# Mutating a helical minibinder against a bacterial oxidoreductase subunit

A tryptophan stood out at this binding site, its large aromatic ring set among small hydrophobic residues, loop backbone and scattered charges. The target was bacterial formate hydrogenlyase subunit 6/NADH:ubiquinone oxidoreductase subunit I, possibly just one domain of it, and the binder had 64 residues. All structures and binding effects described here were predicted by computer, not measured in a laboratory.

Target sequence: MYHRIEENCIGCGACMRACPVEAISGNKKELHRIDGKLCIDCGSCGRVCPAAAVRGPDNRIVARLKKSEWLKPRILEDKCLACENCVAACPTGALIMKDDSLPLQQNCAVLFYHEKCVSCNWCFKNCQFDAISMEVFSENN

Starting binder: NPSVSRFMARNMVFFRRALGENEDAESIIAEMREEIPKFKMREKKREALFRIVDEMEEELKENQ

Structure prediction before any mutation:
Amino acid sequence: MYHRIEENCIGCGACMRACPVEAISGNKKELHRIDGKLCIDCGSCGRVCPAAAVRGPDNRIVARLKKSEWLKPRILEDKCLACENCVAACPTGALIMKDDSLPLQQNCAVLFYHEKCVSCNWCFKNCQFDAISMEVFSENN
Amino acid sequence: NPSVSRFMARNMVFFRRALGENEDAESIIAEMREEIPKFKMREKKREALFRIVDEMEEELKENQ
């Protein structure tokens, strides 16, 4: 089961603009539709929906959140072993390796393109060294 | 341009849905192994992608 847009959708298009994989279509003021064959279950569409019209795979409505409240990865450098799994798992390319010219022991992953992060947790789920904490982003982190 | 990142994200989701619904998750693993080499990428990224697929395959075996 994947994310679905329900009949209380107001057709504003916010979900379509927020979808990182272009899985959402619809005309202005009409019900929008998610193509389950393209959806990656990140929930960004529900987090931006002003009508709270998006239901997740757990059969619950996705709560609207300001983007400042979205959880984003922080890489714990003392635990990261530069295996690149999180970079490979990121659907938007928001994570990169810090510096490919560094020796392996000095390199680590970093969330470089904060604006591309869709808070999907794939990087966290694919880190074998518990080196990723999903946190509210702060410039002072 | 669609990237390997989008391919990976979609298939990782399809795999988890197939596991949860007792559907053919094996064919998803097979497709990923066949298609990943067709993308242009650095060797270390290809290795990381195959590690992810290997872990998915191990998860599948544990659910059999």

The binder's helix 1 lay across the target's V21, I40, P91 and that tryptophan, W122. Helix 3 met the target's E84, N85, A88 and Q128. Each variant was made from, and compared with, the best design so far, called the working design. Mutations always refer to the binder.

## R6I

R6I was expected to hurt. This helix 1 arginine had hydrogen-bonded to the backbone of target P20 and rested against V21. Isoleucine cannot form that side-chain bond, and the variant could not be placed reliably on the target.

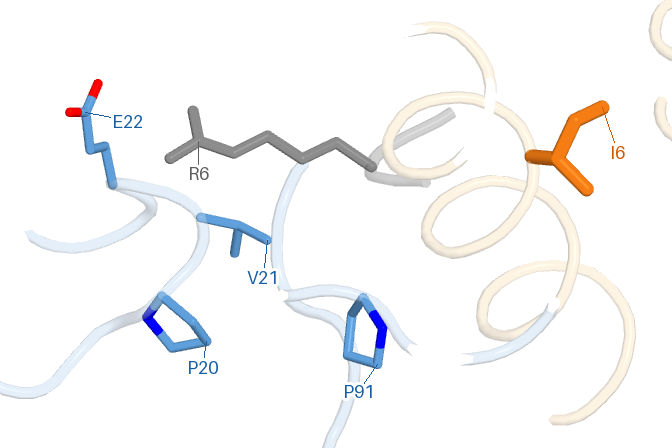
R6I overlaid on the earlier pose near target P20, V21, E22 and P91, with the old side chain gray, the new one orange and target residues blue. Dashes in these pictures mark polar contacts in a single prediction; the discussion ignores those that don't recur across predictions.

## A9E

A9E left predicted affinity about unchanged and was not kept. The helix 1 alanine had nestled against target I40 and P91, whereas glutamate found no lasting partner. The binder took a different pose, so this did not show that the original pocket accepted a charge.

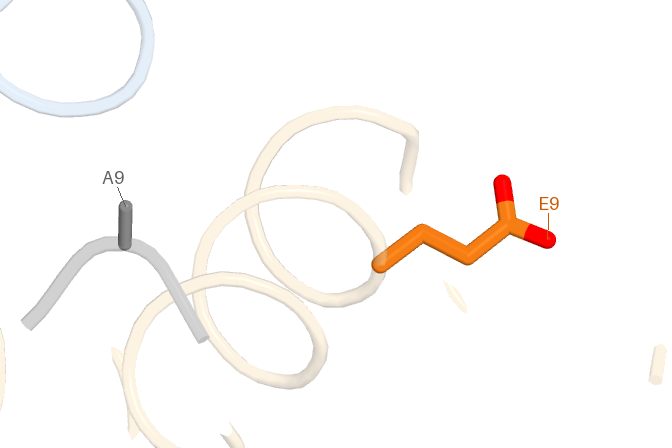
A9E, with the old binder overlaid on the new pose and no target residue close enough to draw.

## L49S

With L49S, predicted affinity increased greatly, and this became the working design. Leucine on helix 3 had pressed against target A88, which serine only grazed. The binder's R17 gained a hydrogen bond to the target's C39 backbone and its K45 reached target V87, although S5 lost its bond to target C90. The smaller residue may have let the binder settle better.

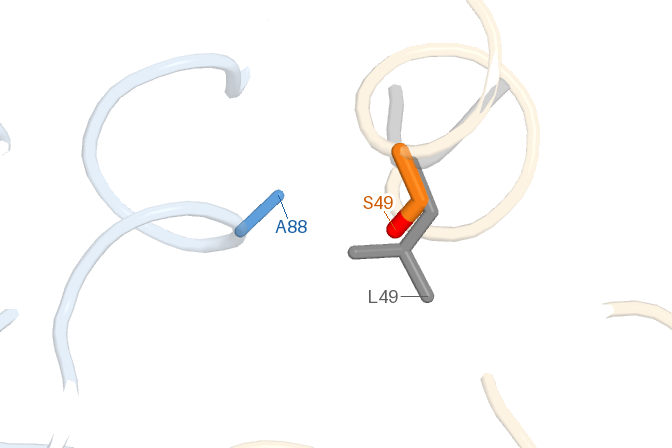
L49S beside target A88.

## I52Q

I52Q came out far behind in the prediction. Isoleucine on helix 3 had covered target A88, A89 and N126, and with glutamine no dependable pose emerged. A polar amide was probably a poor cover for the two alanines.

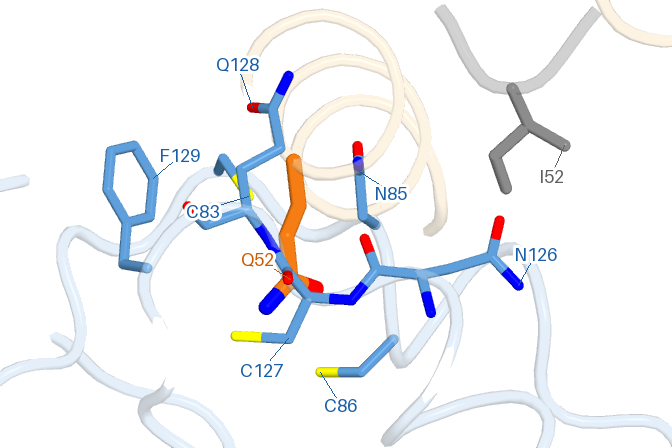
I52Q overlaid on the earlier pose near target N85, N126 and Q128.

## M12K

Predicted affinity decreased with M12K. Methionine on helix 1 had touched target A89 and W122, while lysine kept only W122. The binder's S5, I52 and E55 also lost contacts. Lysine's carbon chain can lie along a ring, but its charge probably suited this nonpolar spot less well.

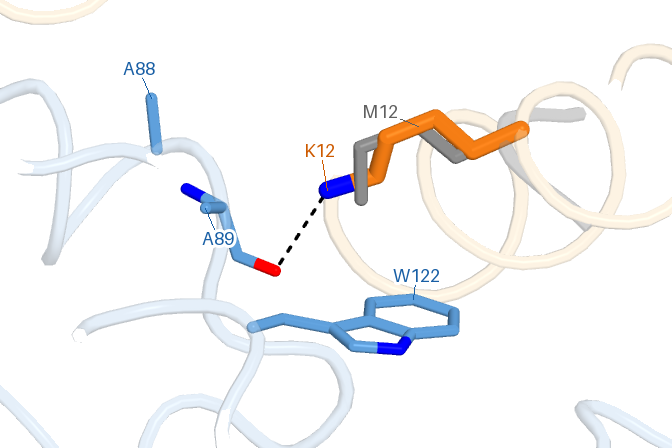
M12K with target A88, A89 and W122.

## E21W and S49L

Together, E21W and S49L were expected to hurt severely. E21 on helix 1 had only brushed target M1, as S49 had A88, and the variant's placement was uncertain. Restoring leucine undid an earlier gain, so the tryptophan's own effect remained unknown.

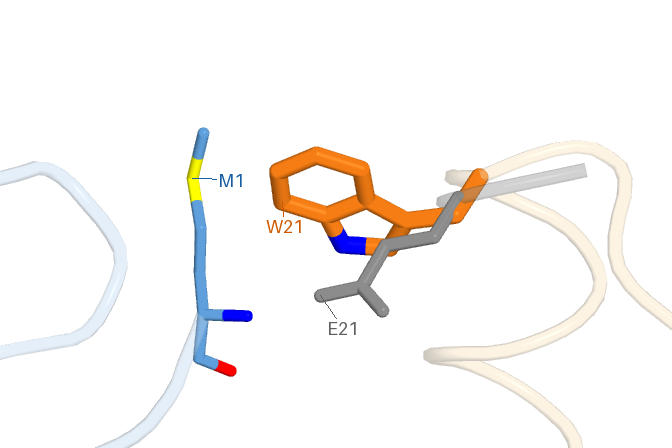
E21W near target M1.

## V13A

V13A came out ahead in the prediction and was carried forward. Like valine, alanine on helix 1 touched target I40 and W122. The binder's S5 regained its bond to target C90, R10 traded a bond to target L38 for contact with V21, and K45 left target V87. Alanine favors helices and may have fitted the space more easily.

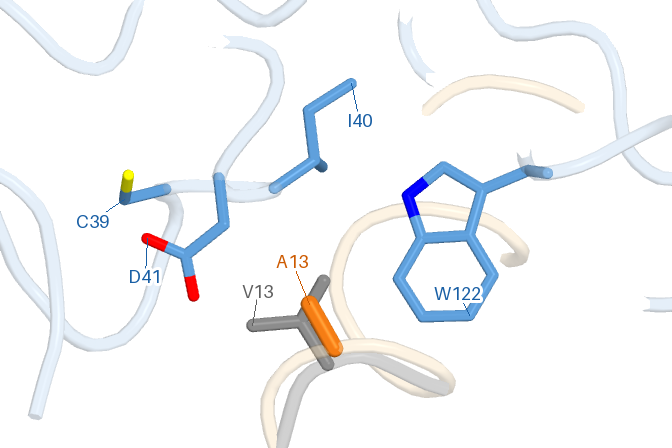
V13A with target C39, I40, D41 and W122.

## R6Q and A13I

The pair R6Q and A13I decreased predicted affinity sharply. Glutamine still touched target V21, and isoleucine still touched I40 and W122. However, the binder's R10, R16 and R17 lost contacts with target V21, W122 and M1, respectively. Extra bulk at position 13 may have pushed helix 1 outward, but the two effects were not separated.

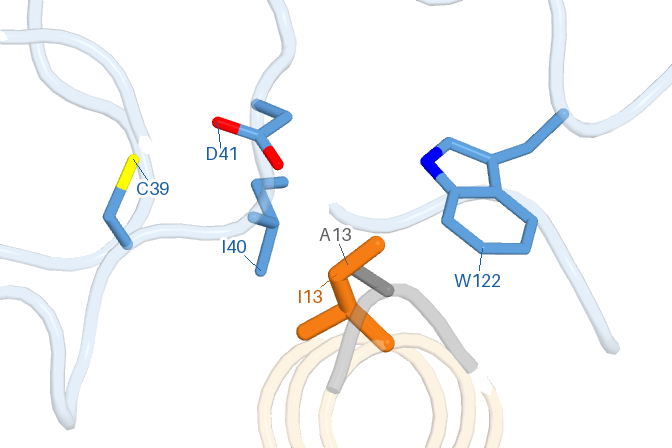
A13I with target C39, I40, D41 and W122.

## R10W

R10W fell behind in the prediction. Tryptophan preserved this helix 1 arginine's contacts with target V21 and L38 and added a hydrogen bond to the L38 backbone. Yet the binder's S5 and E21 lost their bonds to target C90 and M1. Accommodating the rigid ring possibly cost more elsewhere than it gained locally.

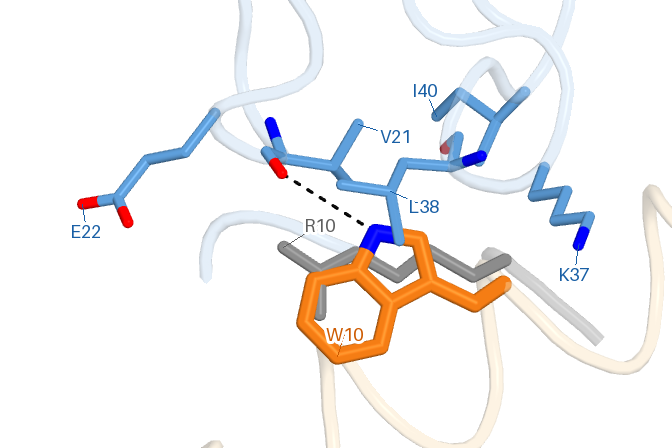
R10W with target V21, E22, K37, L38 and I40.

## M8E and E55K

M8E with E55K was expected to hurt badly. Position 8 on helix 1 only skimmed target A88 before and after. On helix 3, lysine exchanged glutamate's hydrogen bond to target Q128 for one to the K125 backbone. The binder's R10 lost target V21, and its A13 lost W122. Either change in charge could have been responsible.

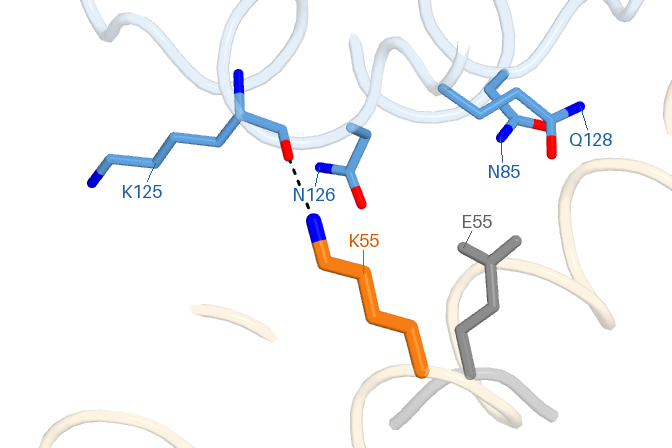
E55K with target N85, K125, N126 and Q128.

## A9L and R10M

Predicted affinity dropped steeply with A9L and R10M, and no trustworthy pose was found. Leucine may have crowded target I40 and P91, where alanine had fitted, while methionine lacked arginine's hydrogen-bonding group for the V21 backbone. Neither explanation was tested alone.

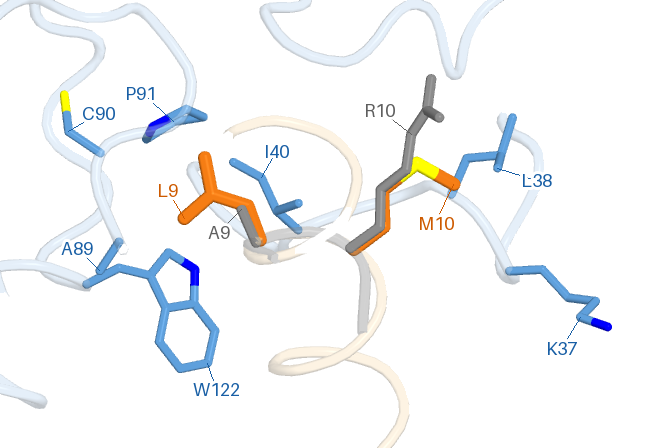
A9L and R10M overlaid on the earlier pose near target L38, I40, P91 and W122.

## K44R and K45V

K44R and K45V together increased predicted affinity, and both entered the working design. On helix 3, K44 had hardly reached target E84, but arginine formed a salt bridge with it and also touched L104. Valine kept K45's contact with target A88. Arginine's broad, charged tip offered a plausible explanation, though the pair alone could not establish it.

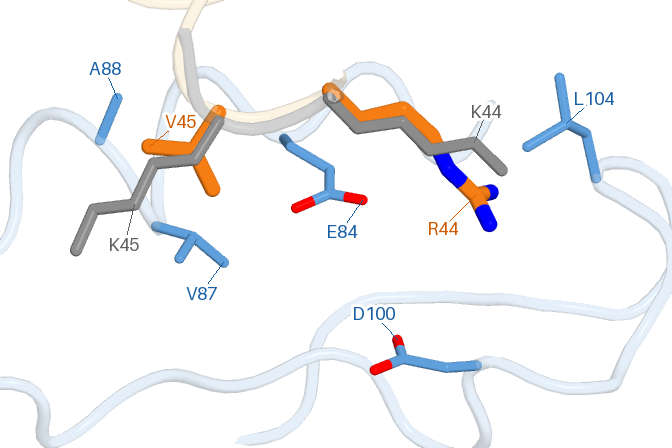
K44R and K45V with target E84, V87, A88, D100 and L104.

## R44K

The reversion R44K came out behind in the prediction. Lysine still touched target E84 but lost the salt bridge and the L104 contact, and the binder's R10 let go of target V21. Because V45 stayed in place, this isolated a benefit of arginine that positive charge alone did not supply.

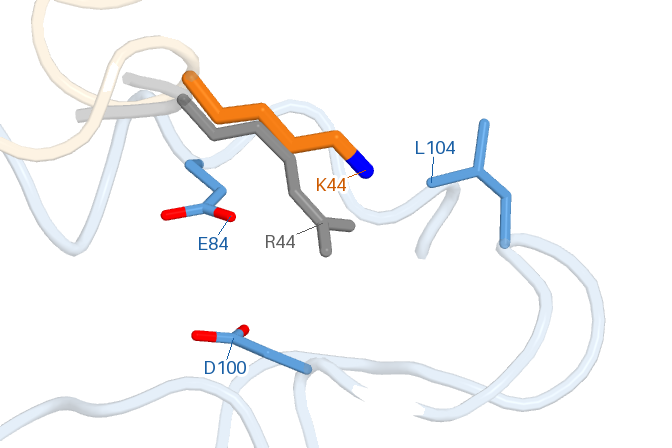
R44K with target E84, D100 and L104.

## E55N

E55N made no appreciable difference to predicted affinity, and glutamate was retained. Asparagine gave up the hydrogen bond to target Q128 and formed no consistent replacement, suggesting that this bond was dispensable.

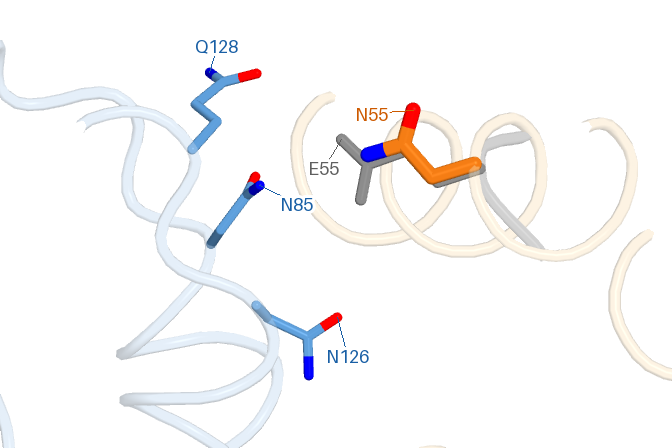
E55N near target N85, N126 and Q128.

## R6L and R17T

R6L combined with R17T finished far behind in the prediction, without a credible pose. R6 had bonded to the target's P20 backbone and paired with E22. R17, also on helix 1, had bonded to the G36 and C39 backbones, paired with D41 and touched M1 and Y2. Neither replacement could supply arginine's charge or reach, though their shares of the loss were unknown.

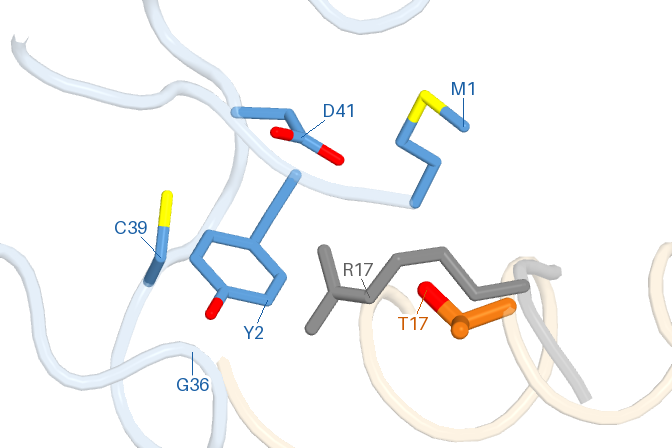
R17T with target M1, Y2, G36, C39 and D41.

## E55V

Predicted affinity decreased greatly with E55V, and the binder's position became uncertain. Losing the bond to target Q128 could not explain this, since asparagine had lost it harmlessly. A nonpolar, beta-branched residue may have suited these polar surroundings, or helix 3 itself, poorly.

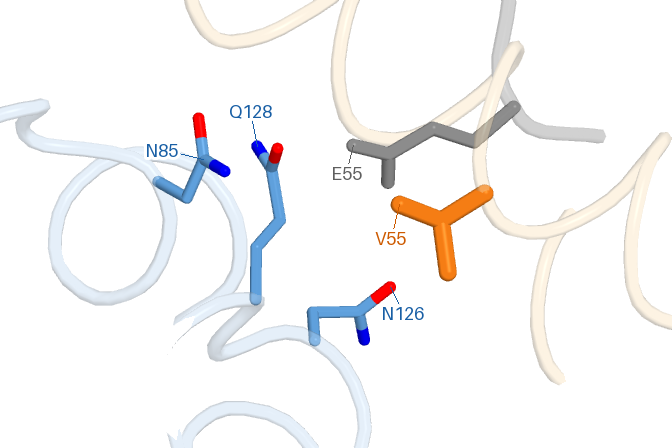
E55V near target N85, N126 and Q128.

## M12Q

M12Q was expected to hurt substantially. Glutamine held neither of methionine's contacts with target A89 and W122, and the binder's R6, R10 and R16 also lost interactions. As with lysine, a polar end seemed a poor substitute for methionine's nonpolar one.

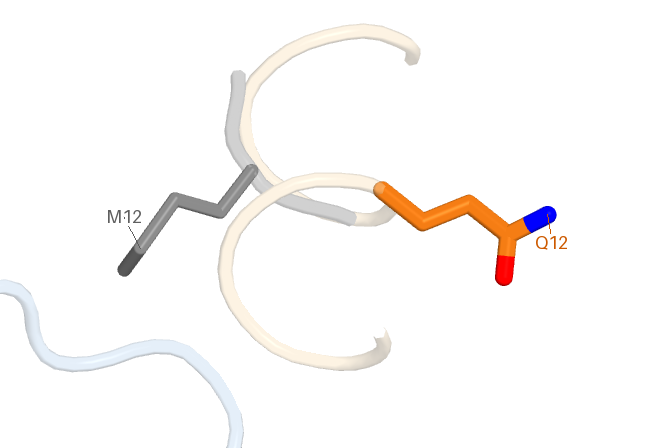
M12Q, with the old binder overlaid on the new pose and no target residue close enough to draw.

## The final design

The best design carried V13A, K44R, K45V and L49S. It came out far ahead of the start in the prediction, with a confidently modelled interface.

Final binder: NPSVSRFMARNMAFFRRALGENEDAESIIAEMREEIPKFKMRERVREASFRIVDEMEEELKENQ

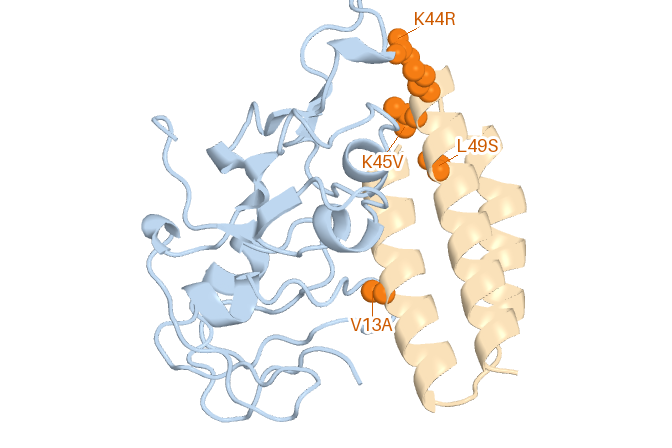
The final complex, with the target pale blue, the binder pale orange and side chains that differ from the start as orange spheres.

## What the target wanted

On helix 1, the predictions favored nonpolar M12 against target A89 and W122, with small A13 against I40 and W122. Arginines at binder positions 6, 10 and 17 hydrogen-bonded to the target's loop backbones, and R6 and R17 also paired with its E22 and D41. The evidence for R17, and for keeping position 9 from growing to leucine, came only from double mutations.

On helix 3, they favored R44 for target E84 and L104, small S49 beside A88, and hydrophobic I52 near N85 and N126. Position 55 accepted glutamate or asparagine, while V45's own contribution remained unresolved.

The predictions argued against polar replacements at 12 and 52, extra bulk at 13 and 49, tryptophan at 10, valine at 55, and giving up arginine at 6 or 44.